Mutating a minibinder against a DUF2087 domain-containing protein

The target is a DUF2087 domain-containing protein from Actinomycetes, possibly a single domain of the full protein. Its binding site comprises the C-terminal strand together with nearby loops and helices.

Target sequence: MFRPDLQDALRDRDAVLRSFLAADGTLTSIPTRIRKRLVVLDLLAQEFEPGEKYDETEVNNRLRAYHPDVAALRRYLVEEGFLERAEGRYWRSGGTVLD

Starting minibinder, 84 residues: ELRYYSPKRVGTEEDLQNALVYLEVASLLYLRKRAGDREKVERIAEHFLEEIRQLAARYPPGSEQARELRRVADKILEEVERLR

Folding the sequences together gives this model.
Amino acid sequence: MFRPDLQDALRDRDAVLRSFLAADGTLTSIPTRIRKRLVVLDLLAQEFEPGEKYDETEVNNRLRAYHPDVAALRRYLVEEGFLERAEGRYWRSGGTVLD
Amino acid sequence: ELRYYSPKRVGTEEDLQNALVYLEVASLLYLRKRAGDREKVERIAEHFLEEIRQLAARYPPGSEQARELRRVADKILEEVERLR
């Protein structure tokens, strides 16, 4: 599957980000509904460059800039296929690419 | 332009065509963004070549799908050489 659920969710990207990002760029909350959460997760995925490997501390440090519950964010990124994990390392495996 | 990908979820021929466009565009974009850093260029190439290899393994050797994926892999290798 090429990710039609993400494609559909992104039709409302601006509205979702207005609802869940504060003016300083942090998340006010983590969306509980999957459609809105996919938009937020795709935003977070942009912090990770294809071709790089990150240890868990590096992942946590990038996510902490957005919200203190880094464990939840990290888990969602893996569950929804934006990051993959093996042997203590993470890497970008999904999400949008901006030109 | 936003591009979507999940090579591990490619199921239909339309999915493959979208993945081929993605793999070529994203690989060349990231290689060129890091062109001054040889170690980074090699890691980016290795990442995308591995994604291509995994996807190609789903198709018979000699199939049109395997050949299309090989053509993208060749473009990546050519770009790495050009950036040397």

Initially, the binder's first strand pairs with the backbone of target Val97 and Asp99, while its first two helices cover target Val97 and the loop from Glu49 to Glu52. All structures here are modeled, and every verdict on binding is a prediction drawn from them rather than a measurement. Each mutant is compared with the parent sequence, the best design up to that point.

Q: Is the combination Y5L, N18I and A26I a predicted upgrade?

A: No, a large downgrade. In the parent sequence, loop residue Tyr5 rests against target Gly94 and Gly95, while Asn18 and Ala26 in helix 1 meet target Phe2 and Val97, respectively. The mutant cannot be placed reliably on the target. Losing a flat ring or crowding Val97 could matter, but no mutation can be blamed individually.

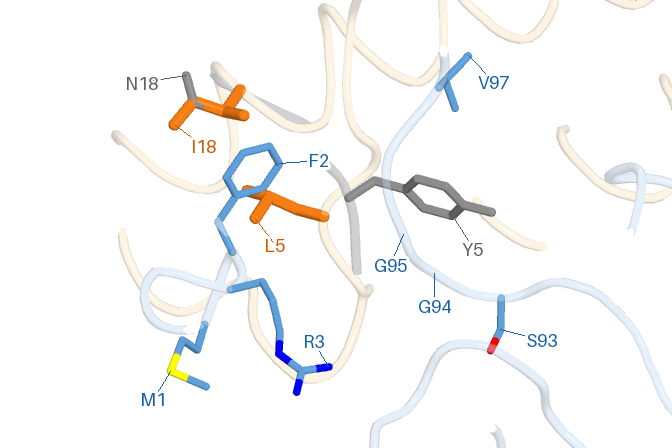
Y5L and N18I overlaid on the parent's pose near target Phe2, Gly94 and Gly95, with old side chains gray, new ones orange and target residues blue. Throughout, dashed lines are the polar contacts of just the one model drawn; the description keeps to bonds found in a majority of the models.

Q: Does I44L strengthen the binder's modeled hold on the target?

A: No, predicted binding stays roughly where it was. Ile44 in helix 2 grazes target Glu49, Pro50 and Gly51, whereas leucine settles against Pro50. These similarly sized hydrophobic side chains appear interchangeable, and Ile44 stays.

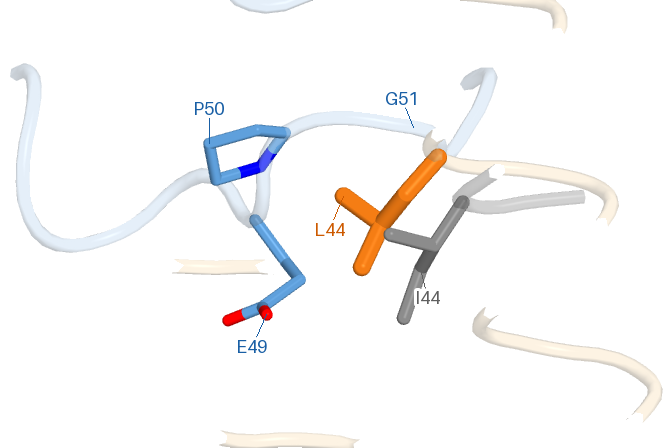
I44L beside target Glu49, Pro50 and Gly51.

Q: Would the Y30N mutant be expected to bind less well than the parent sequence?

A: Yes, weaker binding is predicted. Tyr30 in helix 1 spans target Glu49, Pro50 and Val97. Asparagine reaches only Pro50, and the binder shifts. A small polar side chain probably cannot replace the ring's broad surface.

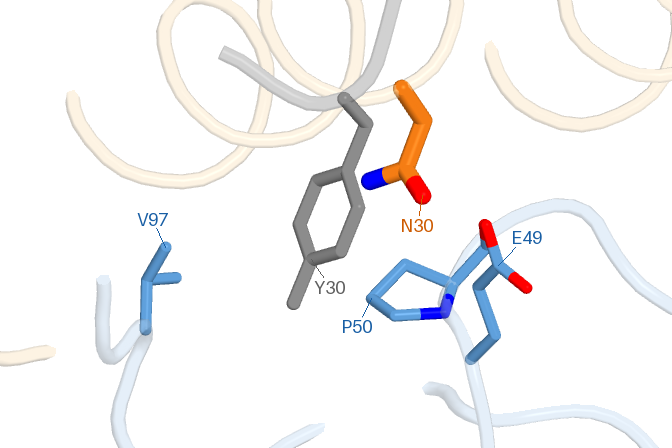
Y30N with target Glu49, Pro50 and Val97.

Q: What is the expected affinity change for H47K?

A: A large decrease. His47 in helix 2 lies against target Pro50 and Gly51, and with lysine no dependable binding arrangement emerges. A flexible, charged chain may fit this loop less well than a compact ring.

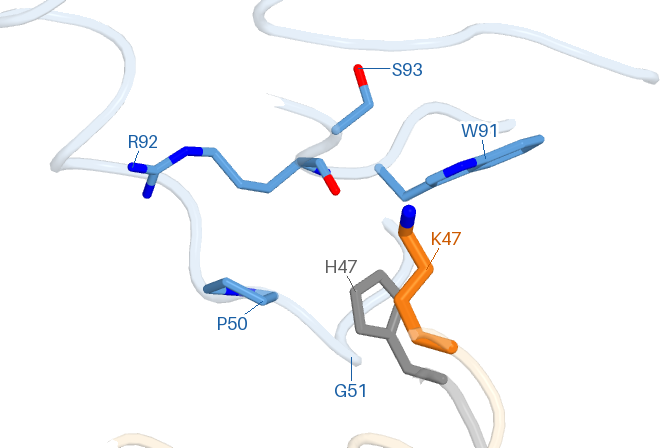
H47K near target Pro50, Gly51 and Arg92.

Q: Is R3D a predicted upgrade?

A: No, a downgrade. Binder Arg3, in the strand, forms a backbone hydrogen bond with target Val97. Aspartate loses it and only brushes target Thr96. Its poor strand propensity, or its negative charge near the target's acidic end, may be responsible.

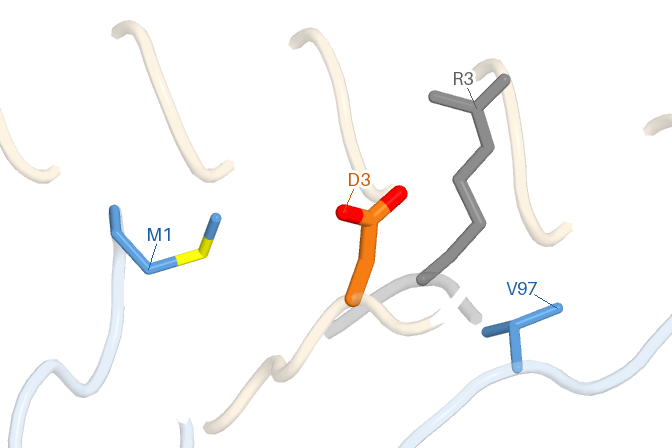
R3D with target Met1 and Val97.

Q: Is Y4W predicted to strengthen binding?

A: No, it leaves predicted binding about the same. Tyr4 in the strand leans on target Gln7, while tryptophan meets target Gly94 in a shifted complex. One contact seems to compensate for the other, and Tyr4 is retained.

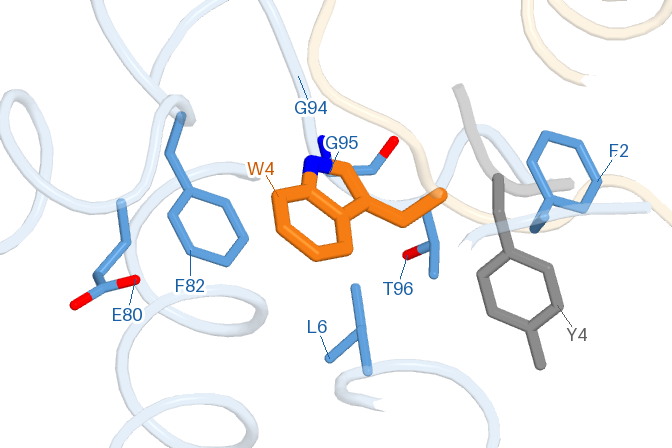
Y4W near target Gly94, Gly95 and Thr96.

Q: Would weaker binding be expected from I44H than from the parent sequence?

A: Yes, weaker binding is predicted. Isoleucine's light contact with the target's Pro50 loop gives way to an uncertain placement of the binder. Since leucine is tolerated, this position may prefer an aliphatic side chain to a polar ring.

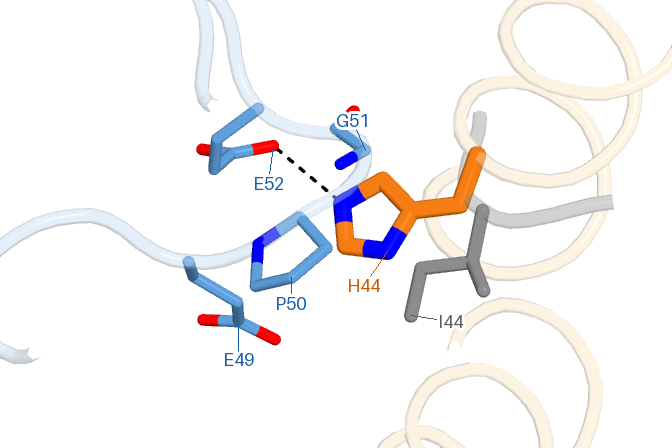
I44H beside target Glu49 through Glu52.

Q: What affinity change is expected for H47M?

A: A decrease. Histidine's fit against target Pro50 and Gly51 has no reliably modeled counterpart in the mutant. Methionine is uncharged, suggesting that charge is not lysine's only problem and that ring shape or hydrogen bonding matters.

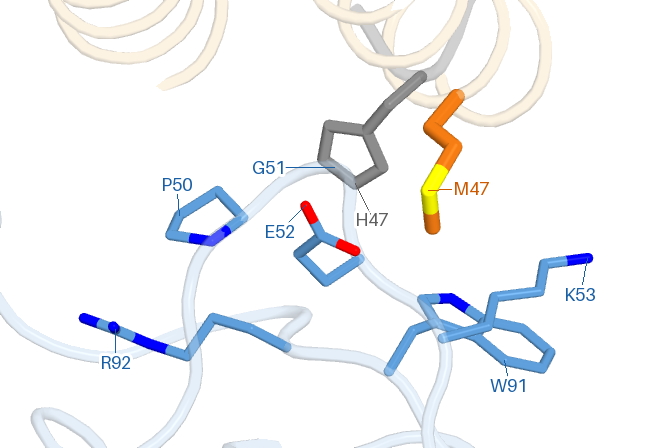
H47M near target Pro50, Gly51 and Trp91.

Q: Is A19Q a predicted upgrade?

A: No, a downgrade. Neither alanine nor glutamine at this helix 1 position touches the target consistently, so the contacts do not explain the result.

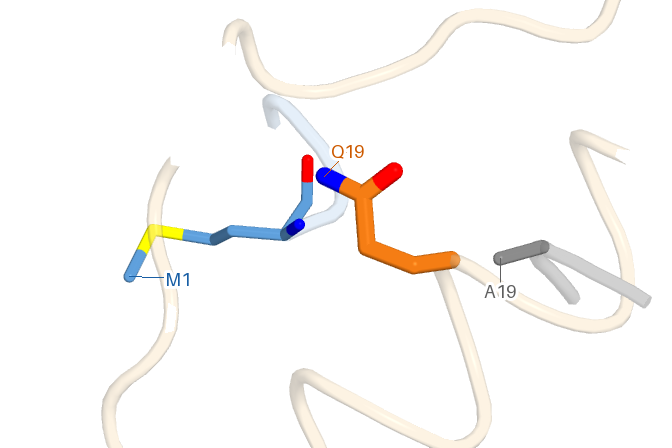
A19Q with target Met1.

Q: Does R3Y strengthen the modeled hold on the target?

A: Yes, it strengthens predicted binding, and this mutant becomes the parent sequence. Like aspartate, tyrosine gives up the backbone bond to target Val97 and skims Thr96, so that bond alone cannot decide the outcome. Elsewhere, binder Lys8 gains contact with target Gly81, and binder Arg9 forms a salt bridge with target Glu80 while nearing the like-charged target Arg3. Tyrosine's preference for strands may help seat this segment.

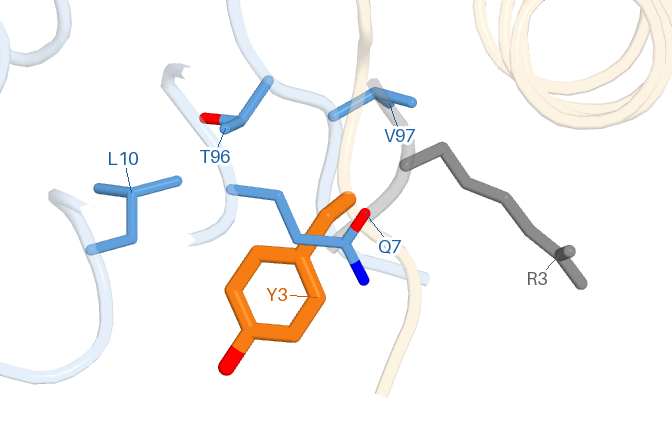
R3Y near target Gln7, Leu10, Thr96 and Val97.

Q: Would F48N be expected to bind less well than the new parent sequence?

A: Yes, much weaker binding is predicted. Phe48 in helix 2 presses against target Pro50, and the asparagine mutant has no trustworthy docked position. Aromatic rings pair well with proline, and this one may also support the binder's core.

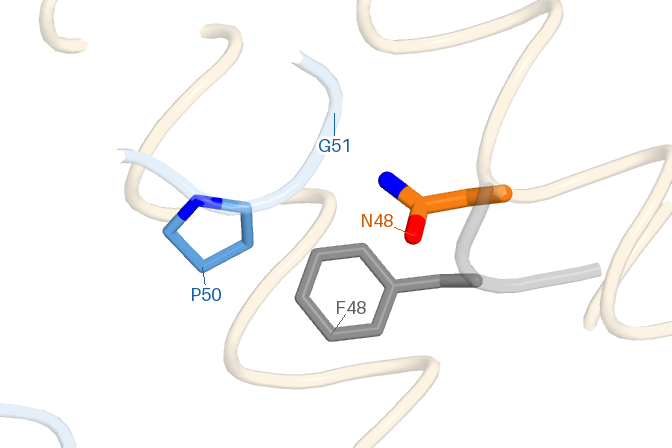
F48N beside target Pro50 and Gly51.

Q: What is the expected affinity change for L16F, Y30F and R34A together?

A: A decrease. All lie in helix 1, where position 16 makes no lasting target contact before or after. Phe30 keeps target Pro50 and Val97 but loses Glu49, and Ala34 removes the salt bridge to that same glutamate. Releasing Glu49 is a plausible cause, though the mutations are not tested separately.

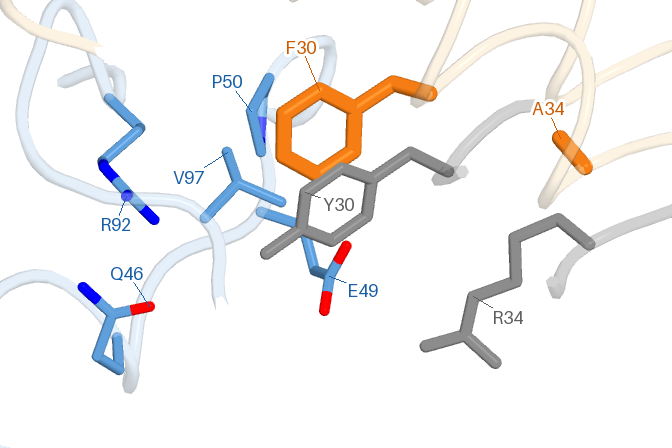
Y30F and R34A with target Glu49, Pro50 and Val97.

Q: Is the combination Y3H, S6T and K8S a predicted upgrade?

A: No, more of a sidegrade, so the parent sequence stands. His3 restores the backbone bond to target Val97. In the binder's loop, Thr6 remains as marginal a contact as serine, and Ser8 loses lysine's contact with target Gly81. Gains and losses may cancel.

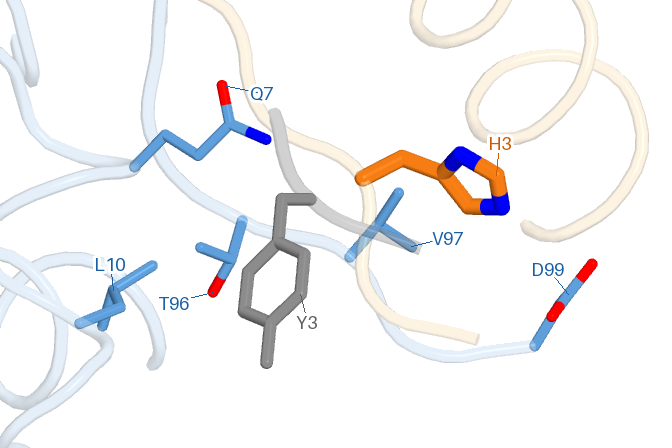
Y3H near target Thr96, Val97 and Asp99.

Q: Are E1R, S6N and E51Q together predicted to strengthen binding?

A: Yes, and all three enter the parent sequence. Each position trades a glancing contact for a hydrogen bond to the target's backbone. Arg1 pairs through its own backbone with target Asp99, Asn6 reaches target Glu80, and Gln51 in helix 2 reaches target Ser93. Shedding negative charge may also suit this acidic site, but the credit belongs to the set.

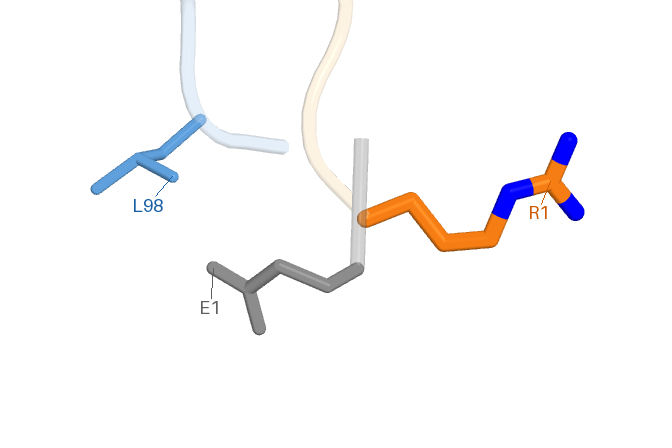
E1R beside target Leu98.

Q: Would H47N be expected to bind less well than this parent sequence?

A: Yes, weaker binding is predicted. His47 here covers target Pro50 and Gly51 and hydrogen-bonds to the backbone of target Arg92. Asparagine instead bonds to target Gly51 and touches Lys53. Despite new contacts elsewhere, binder Ala26 and Tyr30 lose target Val97, and binder Gln51 loses its bond to target Ser93. Histidine seems better at bridging the loop and the neighboring strand.

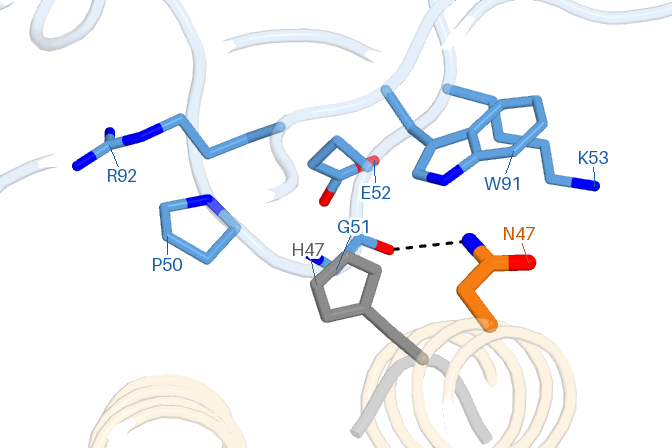
H47N among target Pro50, Gly51, Lys53 and Arg92.

Q: What is the expected affinity change for L2E?

A: An increase, and the mutation is kept. Leu2 in the strand lies against target Thr96 and Leu98. Glutamate retains the Thr96 contact and forms a salt bridge with target Arg13, which probably outweighs the lost hydrophobic contact.

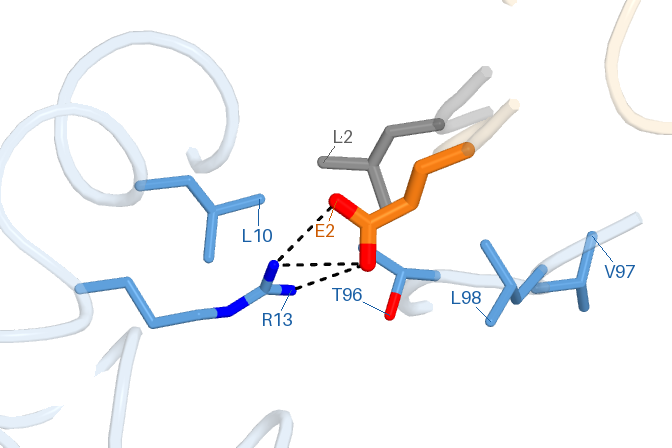
L2E with target Arg13, Thr96 and Leu98.

The best design carries E1R, L2E, R3Y, S6N and E51Q. It is predicted to bind far better than the starting design, and its interface is modeled with confidence.

Final sequence: REYYYNPKRVGTEEDLQNALVYLEVASLLYLRKRAGDREKVERIAEHFLEQIRQLAARYPPGSEQARELRRVADKILEEVERLR

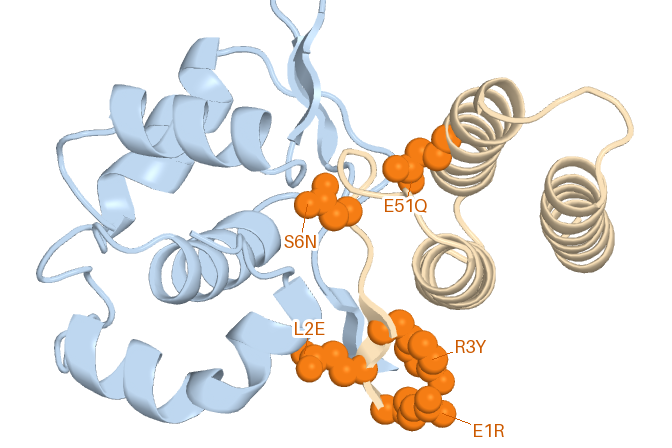
The final complex, with the target pale blue, the binder pale orange and side chains that differ from the start as orange spheres.

The predictions favor a binder strand that pairs with the target's C-terminal stretch, with glutamate at position 2 facing target Arg13 and tyrosine at position 3 against target Val97 and Asp99. Position 4 accepts tyrosine or tryptophan. Binder Arg1, Asn6 and Gln51 are favored as a group that hydrogen-bonds to the target's backbone.

On the helices, the predictions favor rings around target Pro50, supplied by binder Tyr30, His47 and Phe48, with an aliphatic residue at position 44 and probably Arg34 opposite target Glu49. They argue against replacing those rings with asparagine, and against lysine or methionine at binder position 47, histidine at 44, aspartate at 3 and glutamine at 19.